Scientist: The target is a nucleotidyltransferase family protein from Trebonia sp., possibly a single domain: MTDDVLTMEELRRRRAEILDLARKRGAHRIAVFGSVARGKARPDTDLDLLVDFELGAFLLDHVALVQDLEELRGLAVDVVTRNALKPRDEHICAEAIDL

The starting minibinder is: MRLYHYPFEVSDEEAYKRAKKMFEEGGEEYYLKRLNFVRRLLKNIDEYKDDMSEEEFEEFRNNIILIIEQAEKFYKRIISQ

In silico complex, binder last:
């Protein structure tokens, strides 16, 4: 078991694969936020993603995206949809880095 | 998965188009795999009670139920054609 810390560089190396999965689920933009985006991820860090889904997105698509990404990465993934953000979540938008 | 602040301005027909696409691309087995994951989540929902406030838990539970109801409705519609 490695203690490797997830970084933006690692995510960018797999960008095409991640974006392919996202598009299949109706997601057309993925950005990273949280500790990975800030460069402060720890080995037990969840991957926090801010996602834009197509209008009319089927709710199971959101669950499917999380599950598909977790199966690909082998670690916990959190997905937050952009249109579900509240005003108090402004910091998420400010720190998010497009993948 | 964060379902706490889920958007709800989705038309049934646009969502149905997405459900059909998932079914066509991944097949019935994939569709049911993802639906069954959420069904198991609901079956075990009480395991999440201590992870959040009572208000947050009820919203979480309701969102899970909505996902299942929508996915089942569309599944039935797809297989009846």
């Amino acid at each position: 078991m490695t203690d490797d810390v997830l970084t933006m560089e690692e995510l960018r190396r797999r960008r095409a694969e991640i974006l392919d999965l996202a598009r299949k689920r109706g997601a057309h933009r993925i950005a990273v936020f949280g500790s990975v985006a800030r460069g402060k991820a720890r080995p037990d860090t969840d991957l926090d993603l801010l996602v834009d889904f197509e209008l009319g997105a089927f709710l199971l698509d959101h669950v499917a995206l999380v599950q598909d990404l977790e199966e690909l990465r082998g670690l916990a993934v959190d997905v937050v949809t952009r249109n579900a953000l509240k005003p108090r979540d402004e910091h998420i938008c400010a720190e998010a880095i497009d993948l | 998965m964060r379902l706490y602040h889920y958007p709800f301005e989705v038309s049934d027909e646009e969502a149905y188009k997405r459900a059909k696409k998932m079914f066509e691309e991944g097949g019935e087995e994939y569709y049911l795999k993802r639906l069954n994951f959420v069904r198991r989540l609901l079956k075990n929902i009480d395991e999440y009670k201590d992870d959040m406030s009572e208000e947050e838990f009820e919203e979480f539970r309701n969102n899970i139920i909505l996902i299942i109801e929508q996915a089942e409705k569309f599944y039935k519609r797809i297989i009846s054609q």

Where does it sit?

Colleague: Its helices cover the target's hydrophobic Phe58, Leu59, Leu60 and Val63, where a loop enters a helix. Charged target residues, including Lys24, Arg25 and Asp61, lie alongside. All structures and binding changes here are computed, reflecting how a model rates each variant's interface rather than any measurement.

Scientist: What does p.Gln70Asp do to the binder?

Colleague: It is expected to reduce affinity sharply. Gln70, in helix 3, touches target Phe58 and hydrogen-bonds to the backbone of Leu59. The mutant cannot be placed reliably, perhaps because aspartate is shorter, charged and lacks a side-chain donor.

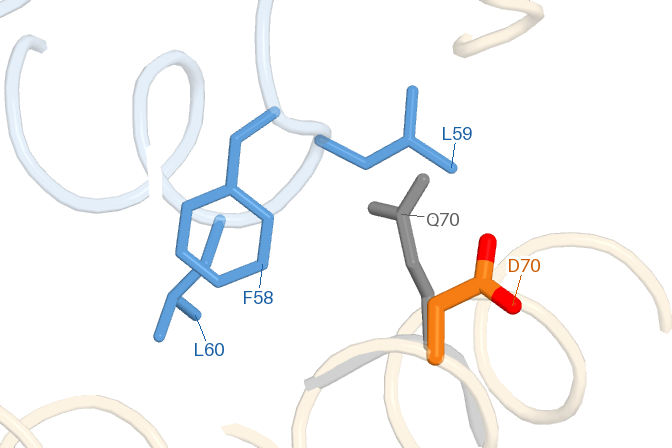
Position 70 in p.Gln70Asp near target Phe58, Leu59 and Leu60, with the old side chain gray, the new orange and the target blue. The close-ups each come from a single predicted structure, whose polar contacts are dashed; only those that persist from model to model count as bonds in the text.

Scientist: And p.Arg18Gln with p.Leu35Glu, p.Phe37Leu and p.Leu66Tyr?

Colleague: That is predicted to be very damaging. Arg18, in helix 1, forms a salt bridge with target Asp61 and hydrogen-bonds to the backbone of Lys24 and Arg25. Glutamine cannot make that bridge, but with no dependable pose, no single substitution can be blamed.

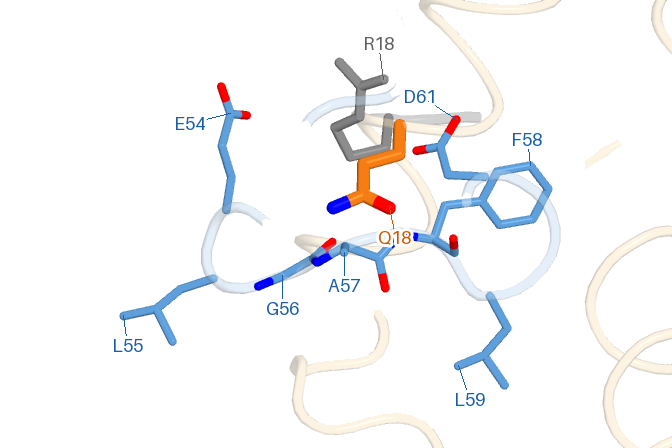
p.Arg18Gln near target Glu54, Phe58 and Asp61.

Scientist: What about p.Arg2Ile, p.Arg18Met, p.Leu35Met and p.Phe74Val?

Colleague: They are expected to reduce affinity greatly, and the placement is uncertain. Possibly it matters that binder Arg2 and Arg18 lose the charges that paired with target Asp78 and Asp61.

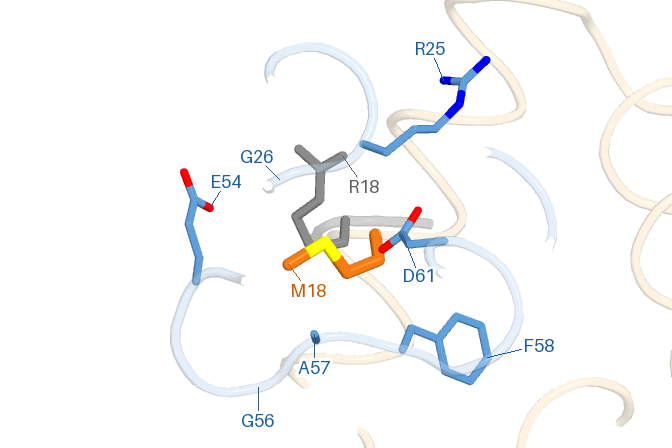
p.Arg18Met near target Arg25, Glu54 and Asp61.

Scientist: Take p.Met1Trp, p.Val10Ile, p.Val38Ile and p.Phe74Gln.

Colleague: These are predicted to be tolerated, but are not kept. Binder positions 1 and 74 lose steady contact, while Ile10 adds target Phe58 and Ile38 adds Leu59 and Leu60. Gains may offset losses.

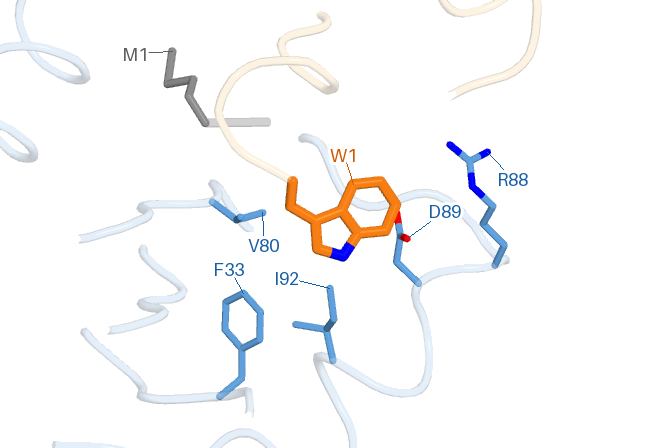
p.Met1Trp near target Phe33, Val80 and Arg88.

Scientist: What of p.Arg18Val alone?

Colleague: It is predicted to be severely damaging, and no convincing complex emerges. Short, nonpolar valine can replace neither arginine's bridge to target Asp61 nor its hydrogen bonds, which suggests Arg18 is an anchor.

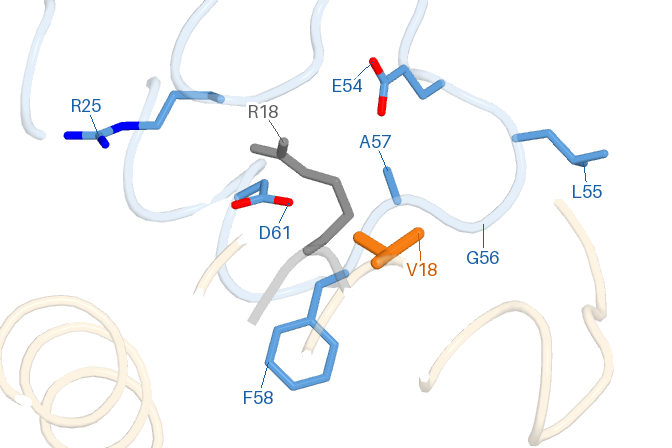
p.Arg18Val near target Arg25, Phe58 and Asp61.

Scientist: And p.Tyr4Val?

Colleague: Affinity is expected to stay about level, so it is set aside. In the binder's opening loop, Tyr4 had no lasting contact. Valine meets target Thr81 and Ala84, but binder Arg2 loses its bridge to Asp78.

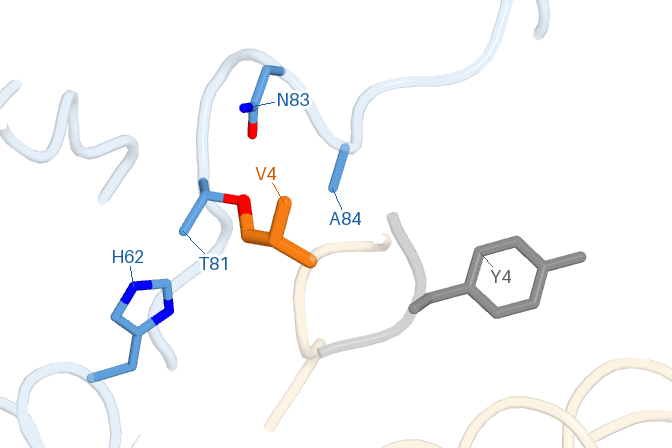
p.Tyr4Val near target Thr81 and Ala84.

Scientist: How does p.Ile67Ser fare?

Colleague: It is expected to enhance affinity greatly, giving the best design so far. Ile67, in helix 3, touched target Leu59 and Leu60, whereas serine touches only Leu59. Binder Arg18 gains contact with target Gly56 and Asp61. A smaller side chain may let the binder settle better, though the contacts don't fully explain the gain.

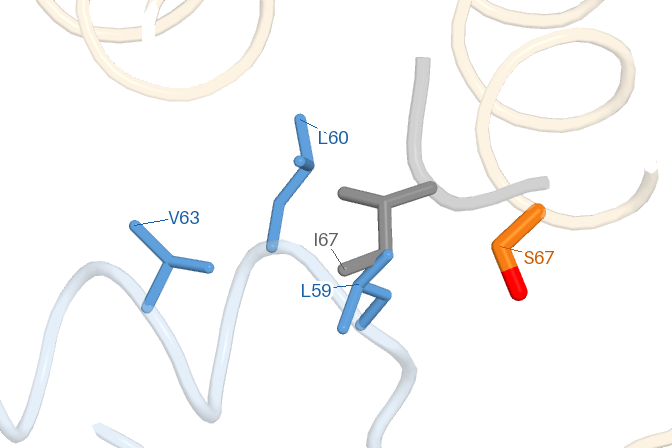
p.Ile67Ser near target Leu59, Leu60 and Val63.

Scientist: On that background, p.Arg34Tyr?

Colleague: It is predicted to be strongly damaging. Arg34, in helix 2, lay against target Leu60, Val63 and Ala64 and hydrogen-bonded to Gln67. Tyrosine loses Ala64, its bond to Gln67 involves backbone, and the binder shifts. The ring may fit poorly in these surroundings.

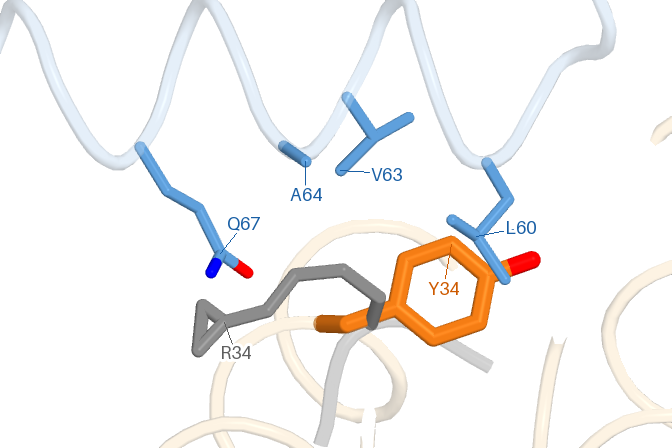
p.Arg34Tyr near target Leu60, Val63, Ala64 and Gln67.

Scientist: Consider p.Met22Ala, p.Tyr31Leu and p.Leu35Tyr.

Colleague: Together they are expected to reduce affinity markedly, with no trustworthy pose. All three positions border target Leu60, so shrinking two and enlarging another may spoil the fit around it.

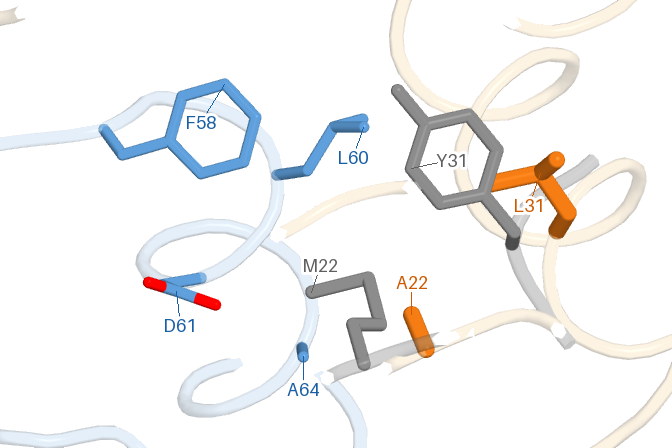
p.Met22Ala and p.Tyr31Leu near target Phe58, Leu60 and Asp61.

Scientist: What about p.Tyr6Met, p.Phe8Ile, p.Glu25Tyr and p.Arg34His?

Colleague: This mutant is predicted to be damaging. Met6 lacks tyrosine's hydrogen bonds to the target backbone at Ala57 through Leu59, Ile8 makes no stable contact, and His34 loses Leu60 and the hydrogen bond to Gln67. Tyr25 gains target Lys24 and Arg25, apparently without compensating.

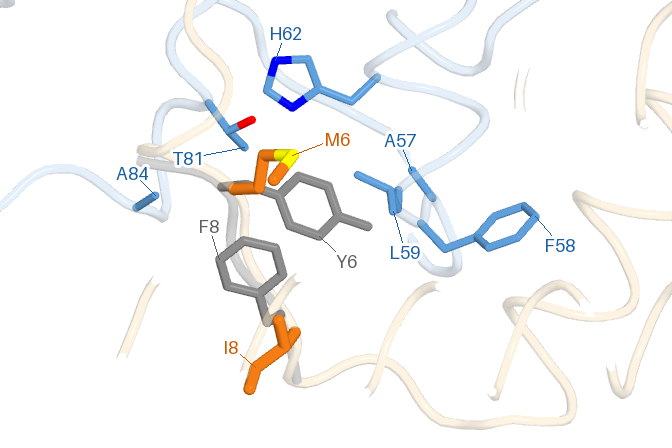
p.Tyr6Met and p.Phe8Ile near target Ala57, Phe58, Leu59 and His62.

Scientist: And p.Arg2Val, p.Val38Pro, p.Glu56Leu and p.Phe74His?

Colleague: They are expected to reduce affinity steeply, leaving the binder's position unresolved. The charges pairing binder Arg2 with target Asp48 and Asp78, and binder Glu56 with target Arg88, disappear. Proline may also distort helix 2.

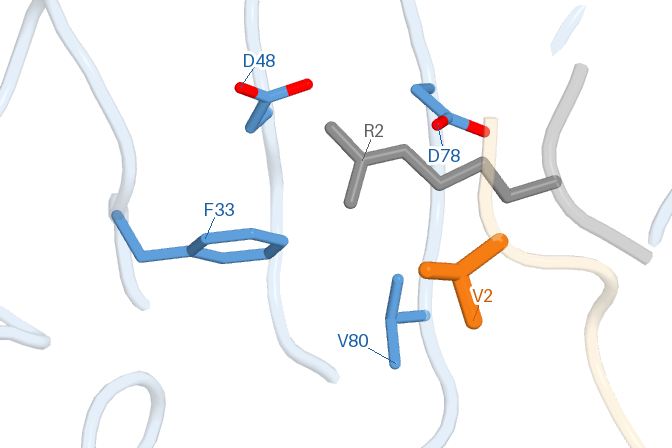
p.Arg2Val near target Asp48, Asp78 and Val80.

Scientist: What does p.Tyr31Leu do by itself?

Colleague: It is predicted to be tolerated, though not adopted. Leucine only grazes target Leu60, where tyrosine rested, but binder Val38 picks up that contact. The earlier triple mutant's predicted loss therefore probably involves Ala22 or Tyr35.

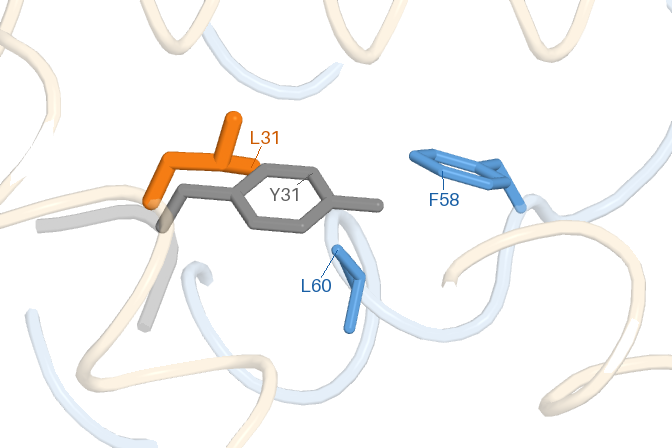
p.Tyr31Leu near target Phe58 and Leu60.

Scientist: How about p.Tyr6Met, p.Arg18His and p.Phe37Leu?

Colleague: The set is predicted to be highly damaging. His18 hydrogen-bonds to target Glu54 and Asp61, but lacks arginine's salt bridges to them and its bond to the Arg25 backbone. Met6 again loses tyrosine's hydrogen bonds, while Leu37 adds target Gln67. Losing Arg18 is a plausible cause, though not isolated here.

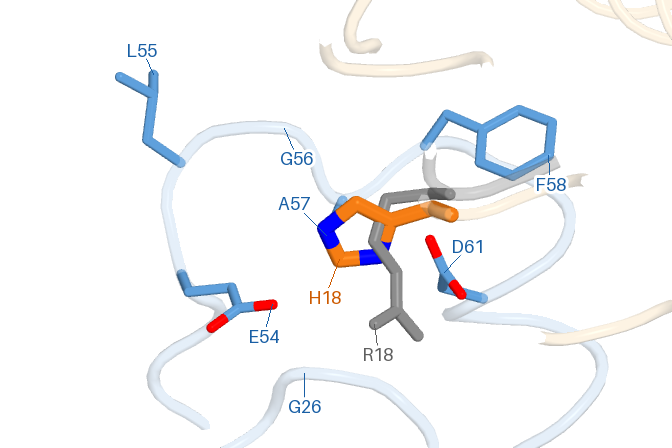
p.Arg18His near target Glu54, Phe58 and Asp61.

Scientist: And p.Gly26Asp, p.Arg34Tyr and p.Val38Ala?

Colleague: They are predicted to be advantageous and give the best design so far. Binder Gly26 had no steady partner, while aspartate forms salt bridges with target Lys24 and Arg25. Tyr34 now hydrogen-bonds to Arg25 and covers target Leu60, Val63, Ala64 and Gln67, and Ala38 retains Leu59. Since Tyr34 alone was predicted to be damaging, its companions seem to matter, perhaps by adding charge pairing or making room.

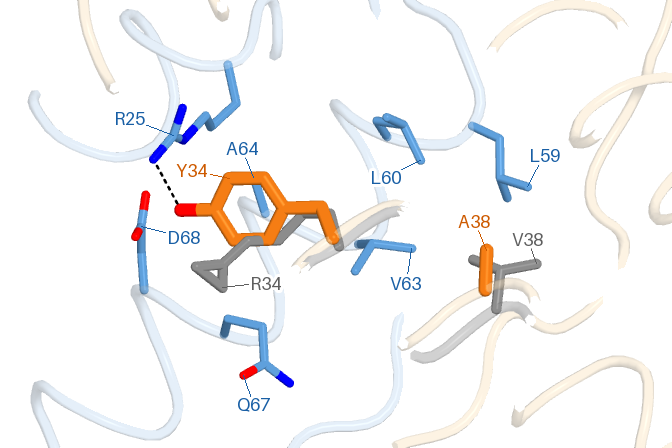
p.Arg34Tyr and p.Val38Ala near target Arg25, Leu60, Val63 and Gln67.

Scientist: From there, p.Met1Gln, p.Tyr6Val, p.Glu14Leu and p.Phe37Leu?

Colleague: This combination is expected to enhance affinity and is carried forward. Gln1 gives up target Val63 and Val66. Val6 loses Phe58 and a hydrogen bond, but binder Phe8 now lies against target Ala57, Phe58 and Leu59. Leu14 reaches target Leu55, and Leu37 adds Gln67. Better hydrophobic packing may be responsible, though the credit cannot be divided.

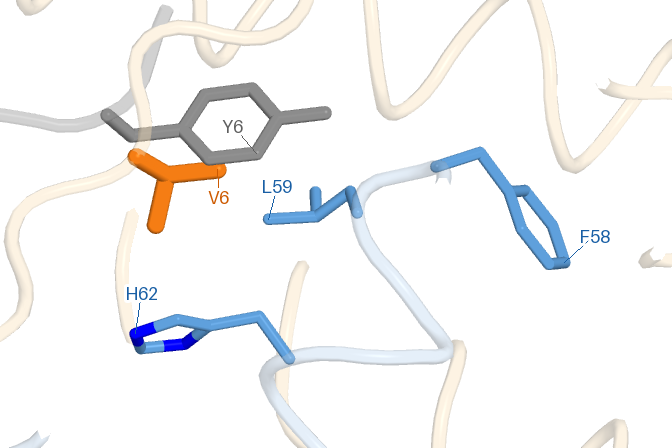
p.Tyr6Val near target Phe58, Leu59 and His62.

Scientist: What about p.Arg18Glu?

Colleague: It is expected to reduce affinity drastically, with no credible pose. Arginine bridged target Glu54 and Asp61, and glutamate would probably repel both.

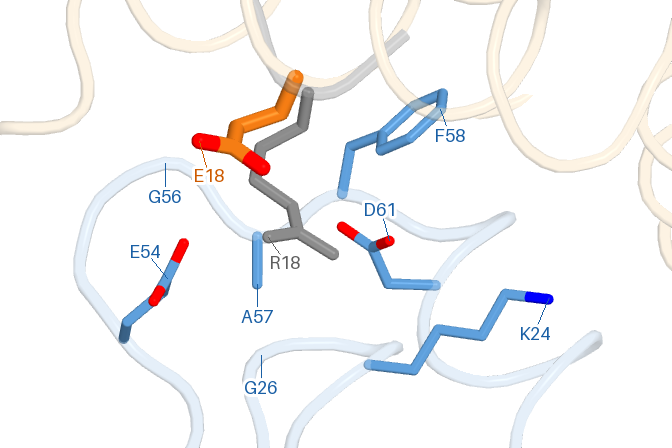
p.Arg18Glu near target Lys24, Glu54 and Asp61.

Scientist: Which design is best overall?

Colleague: The one carrying p.Met1Gln, p.Tyr6Val, p.Glu14Leu, p.Gly26Asp, p.Arg34Tyr, p.Phe37Leu, p.Val38Ala and p.Ile67Ser. It has a confidently modelled interface and is expected to enhance affinity greatly over the start: QRLYHVPFEVSDELAYKRAKKMFEEDGEEYYLKYLNLARRLLKNIDEYKDDMSEEEFEEFRNNIILSIEQAEKFYKRIISQ

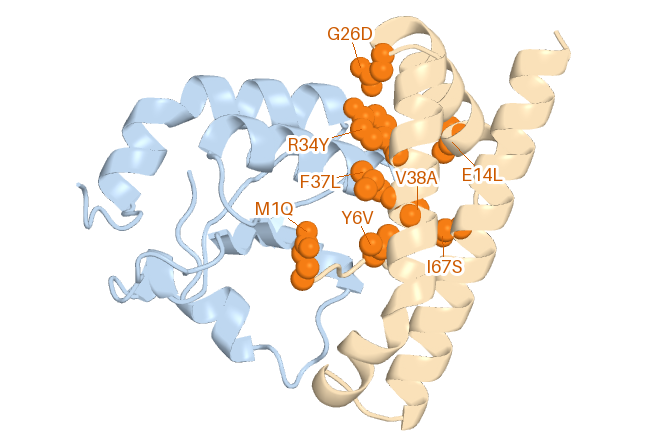
The final complex, target pale blue and binder pale orange, with side chains that differ from the start as orange spheres.

Scientist: So what does this target want?

Colleague: The predictions favor arginine at binder position 18, pairing with target Glu54 and Asp61; every mutant replacing it fares much worse. They favor hydrophobic cover for target Phe58, Leu59, Leu60 and Val63, supplied by binder Phe8, Met22, Tyr31, Tyr34 and Leu37, with a small serine at 67. Asp26, facing target Lys24 and Arg25, is favored as a package with Tyr34 and Ala38. They argue against Tyr34 without those companions, and against acidic side chains at binder positions 18 and 70.